A binder for this site on the Mycobacterium lipoprotein LppJ faces a mixed chemical problem: it must cover exposed aromatic rings and a glycine-containing stretch of strand while accommodating charges of both signs. Burying the rings can be favorable, but burying a charge without a partner is costly.

Target sequence: MFPHRHDSGHSANPLSDEQAEAQVVDAAKQISQLVSLPDVYGGFAFQSCNDQGVPPYRGAVEMSFRLPLDDRKGYPAEVDPDAFFDQIAATMVAHGWADGPPPGLHPNGRVINSNGVMAIMSWGPSPGWSRIQLYGECRNLTDHRGDGKTSWKKITDQLHKG

Starting minibinder, 75 residues: YTREEVEAIFAEVEEAIRKYPGRLEHEFSFLRLMFDQVVEDARSGSMSEEKAKRLYDEAYVAAESILREILEANQ

Modelled complex:
Amino acid sequence: MFPHRHDSGHSANPLSDEQAEAQVVDAAKQISQLVSLPDVYGGFAFQSCNDQGVPPYRGAVEMSFRLPLDDRKGYPAEVDPDAFFDQIAATMVAHGWADGPPPGLHPNGRVINSNGVMAIMSWGPSPGWSRIQLYGECRNLTDHRGDGKTSWKKITDQLHKG
Amino acid sequence: YTREEVEAIFAEVEEAIRKYPGRLEHEFSFLRLMFDQVVEDARSGSMSEEKAKRLYDEAYVAAESILREILEANQ
């Protein structure tokens, strides 16, 4: 079996910090504009693409939100989170995303991808919470080990519909 | 749960992360970011006390889940 990775000389130019951030934050905003995510909280961080914590980095976004259909919490009757994830996926596929993970990847959760961004929908650590994790391309070459940018930066205000 | 009780379980998670570092540290730091925002919104009046109390309960349960996962992974 051959790896699907390309030589760096043939693939793509590096992404600046701003470009790597925009890649995933713009994708998260698209999702939040097309899908109502109740009580959403969001964060952005650079994430090293390796176990050593060194370049290259990718942008990462996490959105946490509450399920919209829990009657005990002011929503209609309880909804299956997996069915809600399927609705999100169908909406985004209708707007140009591809269903499923990129070839060769098998993350846990409901997965869609678009333009180098993989979005993974799964249950959160608390009952009633779910999350969408977005990961960009490993094309940011800035060394972030000392600049604090691998810690979450709040982006919640950018995720409100409207 | 009270804000103080949430901070207490957060301290337990932080101790566990210090003993067993790993990727759950990053998940916990997101929970801390979310909780700090809830505290600020409640203090500023942007969020009702009732909603804040519910979110404190949920933050507590999330922290317990993370703590349990750390401890189970290192049995």

All structures here are modeled, so every effect on binding is a prediction rather than a measurement. At the outset, the binder's second helix lies against target Y41, G42 and W152, and its third meets target D39, R66, P125 and W129. Mutations always refer to the binder, and each mutant is built on and compared with the best design so far.

Q: Binder V61, in the third helix, only grazes the target's P125, S126 and P127 loop. Is V61I predicted to hurt or help binding?

A: Neither. Isoleucine rests against target S126, but one extra carbon apparently adds little, and the starting design stays.

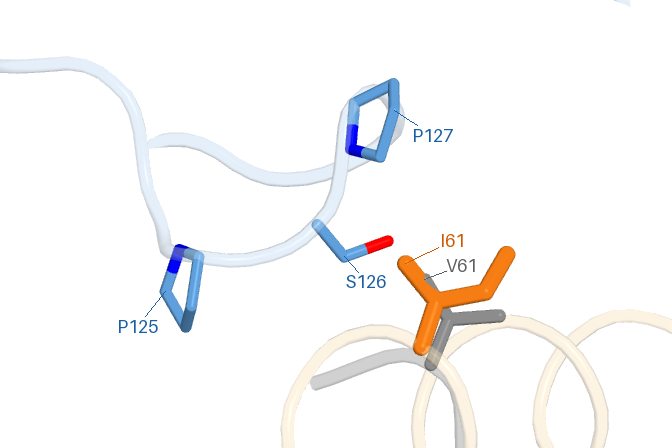
V61I beside target P125, S126 and P127, with the old side chain gray, the new one orange and target residues blue. In every panel, a dashed line is a polar contact in that particular model; the discussion ignores those that don't recur across predictions.

Q: Binder L55, also in the third helix, leans on target W129, and V61 skims the loop. Would L55Y+V61I hurt how the binder sticks?

A: No, it should help, according to the prediction. Y55 keeps W129, lies against target R66 and hydrogen-bonds to target D39, while I61 again meets S126. Since V61I alone changes little, the likely source is tyrosine, which offers both a ring and a hydroxyl. Both mutations are carried forward.

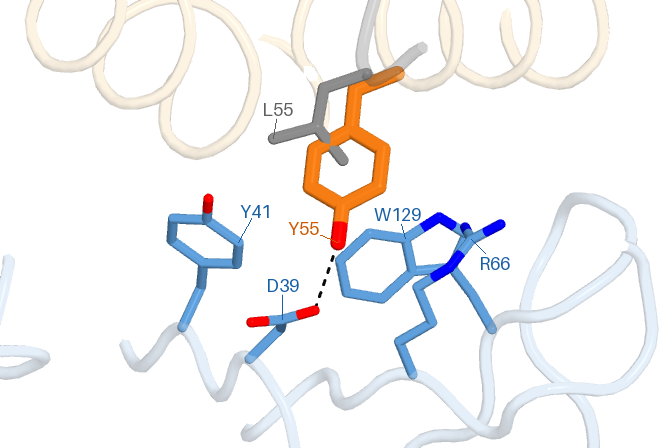
L55Y with target D39, Y41, R66 and W129.

Q: Binder E58 forms a salt bridge with target R66 and both touches and hydrogen-bonds to target W129. One turn along, A62 sits against target P125. What is the expected affinity change for E58L+A62N?

A: A large decrease. The model finds no reliable bound arrangement, so there are no new contacts to read. Leucine cannot pair with arginine, and asparagine may crowd the proline, but the two effects cannot be separated.

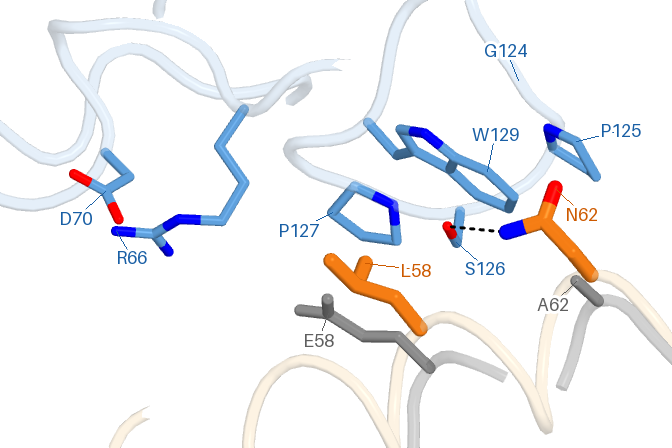
E58L+A62N with target R66, P125, S126 and W129.

Q: In the second helix, binder H26 makes hydrogen bonds involving backbone with target T150 and W152. Binder Q37 touches target Y41 and hydrogen-bonds to K154. In a word or two, what is the predicted consequence of H26I+Q37W?

A: Steep decline. I26 has no lasting contact. W37 spreads over target Y41, G42, G43, W152 and K154, yet binder E58 loses its hold on target W129. The bulky ring may shift the binder, or the lost bonds at 26 may be responsible.

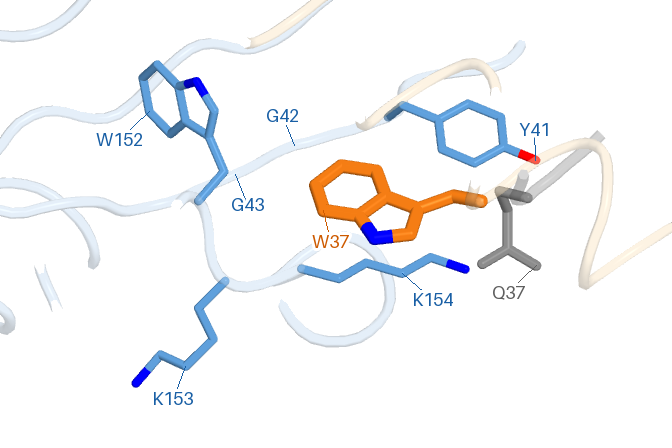
Q37W with target Y41, G42, G43, W152 and K154.

Q: Binder I61 rests on target S126, and A62 on target P125. Verdict on I61S+A62I?

A: Predicted to be strongly detrimental, with no dependable placement of the binder. Serine gives up nonpolar surface, and branched isoleucine may not fit where alanine does.

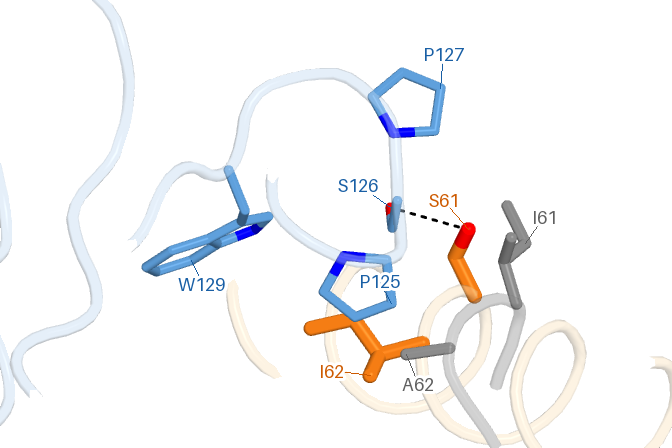
I61S+A62I with target P125, S126, P127 and W129.

Q: Binder F30, in the second helix, covers target G42, E62 and W152, while binder A62 meets target P125. Is F30L+A62V an improvement over the best design so far?

A: No, it is a long step backward in predicted binding, and the complex cannot be modeled with confidence. Glycine leaves room for a flat ring, which leucine may fill poorly. Position 62 also grows again, so either mutation could be to blame.

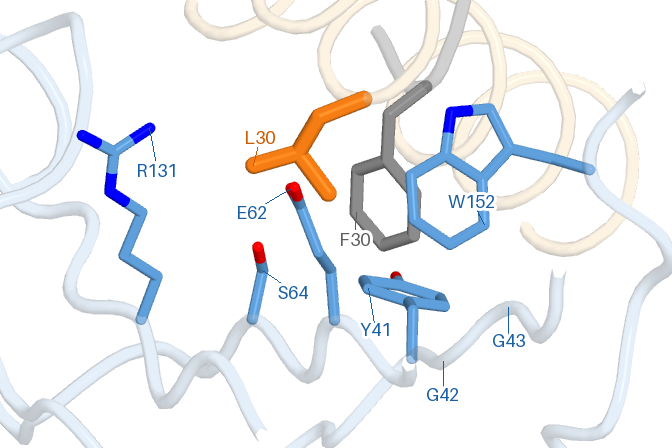
F30L with target G42, E62, S64 and W152.

Q: Binder Q37 touches target Y41 and hydrogen-bonds to K154. Does the model say Q37E hurts or helps binding?

A: It helps. E37 lies along target Y41 and K154 and hydrogen-bonds to T156, while binder D41 gains a hydrogen bond to target Y41. A negative charge near lysine plausibly suits this spot, although no salt bridge appears. Q37E is kept.

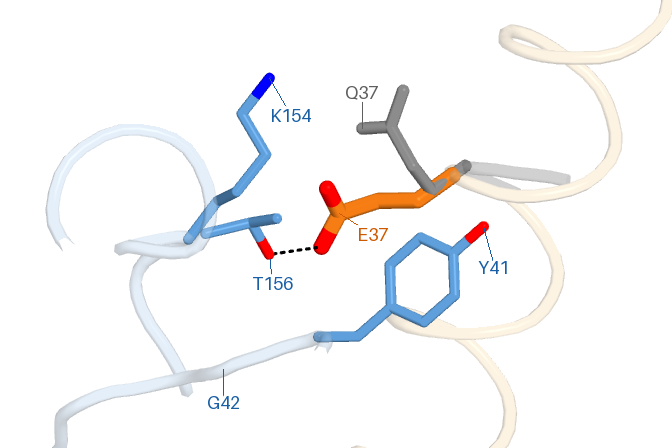
Q37E with target Y41, K154 and T156.

Q: Binder V38, in the second helix, touches target Y41, and binder E58 pairs with target R66. Would V38D+E58D hurt how the binder sticks?

A: Yes, it is predicted to hurt. D38 loses steady contact, and D58 meets target S126 and W129 but forms no salt bridge. The hydrogen bonds from binder E37 and D41 also go. Aspartate is probably too short at 58, and may be too polar at 38.

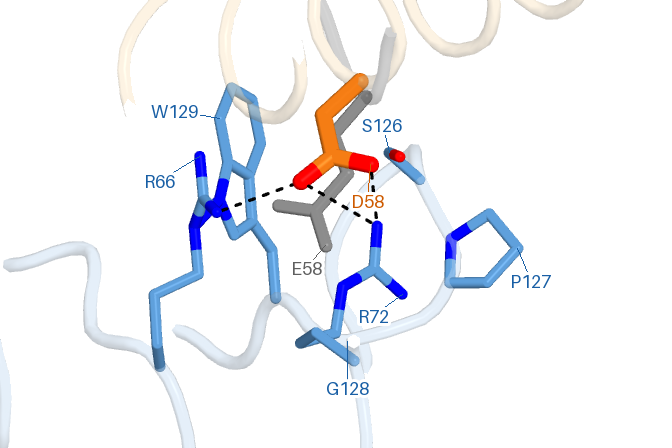
E58D with target R66, S126 and W129.

Q: Binder H26 lies on target W152 and hydrogen-bonds to it through backbone, while binder E58 pairs with target R66. What is the expected affinity change for H26L+E58V?

A: A large decrease. L26 preserves the W152 contacts, and V58 touches target S126 and W129. However, the salt bridge is gone, and binder S29, L31 and M34 lose contacts with the target's tryptophans. The missing charge is a plausible cause, though leucine may contribute.

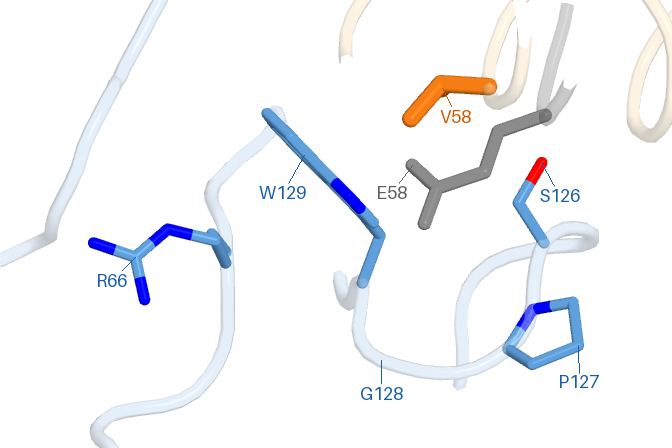
E58V with target R66, S126 and W129.

Q: Binder S29, in the second helix, hydrogen-bonds to target W152. Binder S65, in the third, hardly reaches target P125. What is the predicted consequence of S29G+S65R?

A: Improvement. G29 only brushes W152, but R65 hydrogen-bonds to the backbone of P125. Arginine's reach may outweigh the lost serine bond, though neither mutation is tested alone. Both are carried forward.

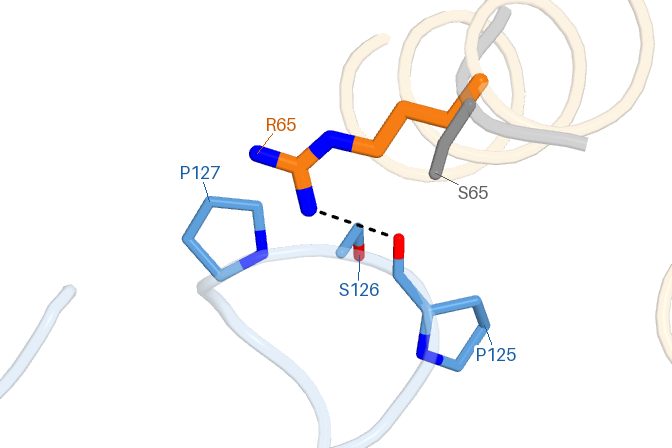
S65R with target P125, S126 and P127.

Q: Binder H26 rests on target W152, and binder M34, in the same helix, lies against target Y41 and W129. Verdict on H26R+M34F?

A: Neutral, by prediction. R26 keeps W152 and adds target Q47, F34 touches the same rings as methionine, and binder V38 leaves target Y41. Both positions seem to tolerate another large side chain, but neither mutation is adopted.

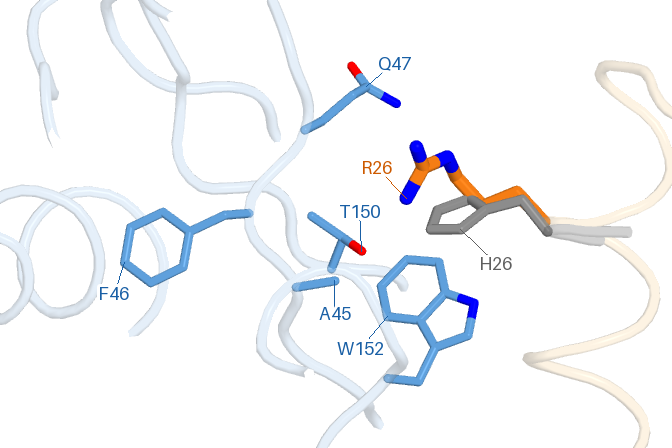
H26R with target A45, Q47 and W152.

Q: Binder E58 bridges to target R66 and both contacts and hydrogen-bonds to target W129. Is E58Y an improvement over the best design so far?

A: No, it is a predicted step backward. Y58 hydrogen-bonds to target S64 and touches P125, S126 and W129, but the salt bridge disappears, and binder F30, M34 and E37 each lose a contact. This single mutation suggests that broader packing cannot replace glutamate's pairing with R66.

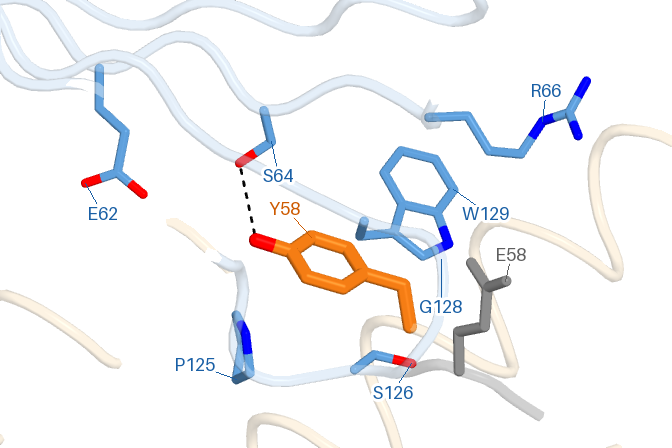
E58Y with target S64, R66, P125, S126 and W129.

Q: Binder E27, in the second helix, is at this stage only loosely in touch with target P125 and R131. Is E27Q predicted to hurt or help?

A: Neither. Q27 makes no consistent contact, suggesting that this charge contributes little. E27 stays.

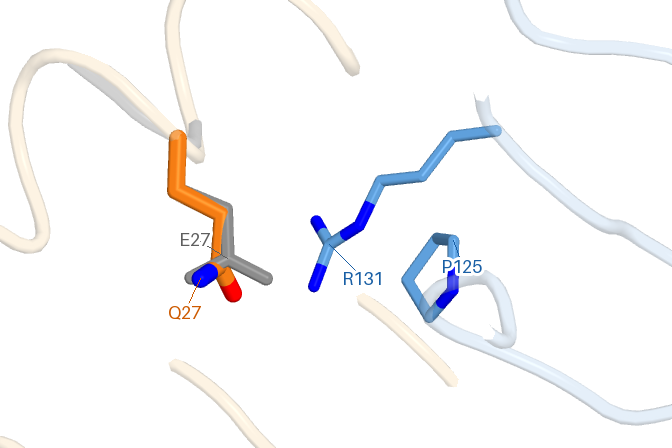
E27Q with target P125 and R131.

Q: In the third helix, binder K51 forms a salt bridge with target D39. Binder Y55 hydrogen-bonds to D39 and lies against target R66 and W129. Would K51R+Y55L hurt how the binder sticks?

A: Yes, it is predicted to hurt. R51 keeps the bridge but brings positive charge close to R66. L55 retains R66 and W129 but loses D39. That fits the earlier gain with tyrosine, although repulsion may share the blame.

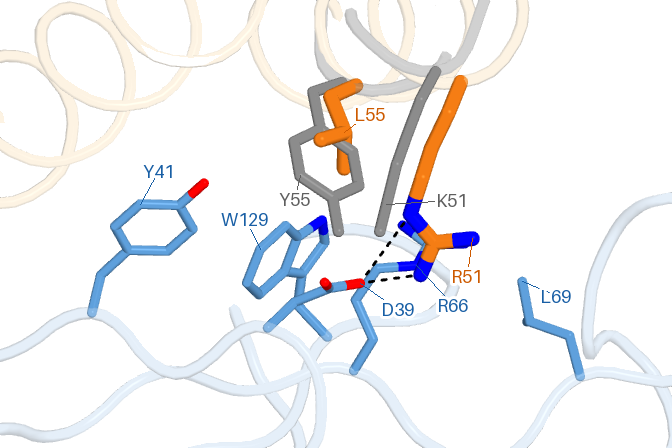
K51R+Y55L with target D39, R66 and W129.

Q: Binder F30 covers target G42, E62, S64 and W152, and binder E58 engages target R66 and W129. What is the expected affinity change for F30L+E58T?

A: A large decrease, with no trustworthy bound model. Removing the ring and the charge together probably weakens the grip of both helices, but their shares are unknown.

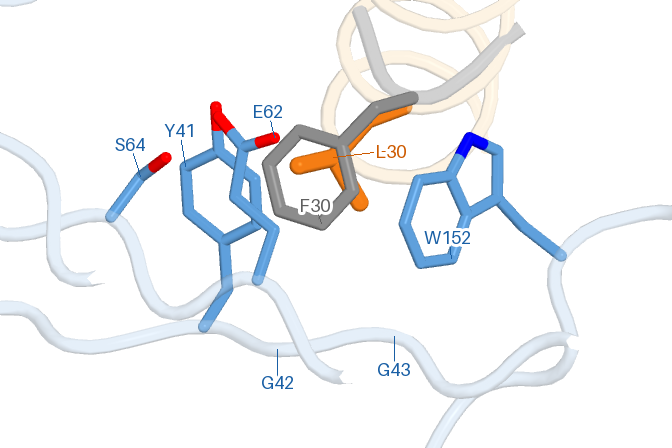
F30L with target G42, E62, S64 and W152.

Q: Binder H26 lies on target W152, with a backbone hydrogen bond to it. Binder R43, farther along the second helix, has no regular target contact. What is the predicted consequence of H26W+R43E?

A: Improvement. W26 keeps both W152 interactions and extends over target A45, Q47 and A60, while E43 stays clear of the target. The larger ring is the likelier explanation, but a longer-range effect of the charge reversal is possible. Both mutations are kept.

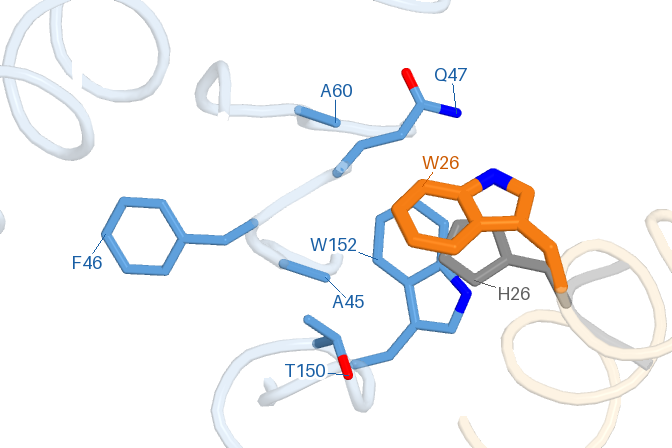
H26W with target A45, Q47, A60 and W152.

The best design overall carries H26W+S29G+Q37E+R43E+L55Y+V61I+S65R. Its modeled interface is confident, and its predicted binding is far better than that of the start.

Final sequence: YTREEVEAIFAEVEEAIRKYPGRLEWEFGFLRLMFDEVVEDAESGSMSEEKAKRYYDEAYIAAERILREILEANQ

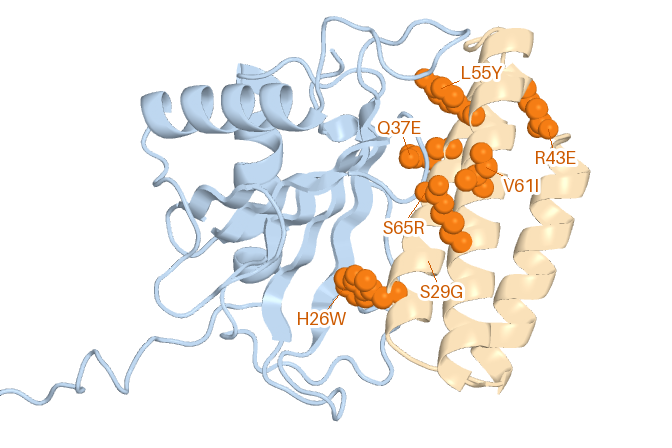
The final complex, with the target pale blue, the binder pale orange and side chains that differ from the start shown as orange spheres.

On the binder's second helix, the predictions favor large rings around target W152: tryptophan at 26, reaching target A45 and A60, and phenylalanine at 30, over target G42 and G43. They favor a sizable nonpolar residue at 34, against target Y41 and W129, and glutamate at 37, near target K154 and T156.

On the third helix, they favor lysine at 51 and tyrosine at 55 for target D39, and above all glutamate at 58 for target R66 and W129. Beside target P125, they favor alanine at 62 and a long hydrogen-bond donor at 65.

Replacing E58 is the clearest thing to avoid, since every mutant that does so has weaker predicted binding. Enlarging A62, putting leucine at 30 and putting isoleucine or leucine at 26 also look risky, though that evidence comes entirely from paired mutations.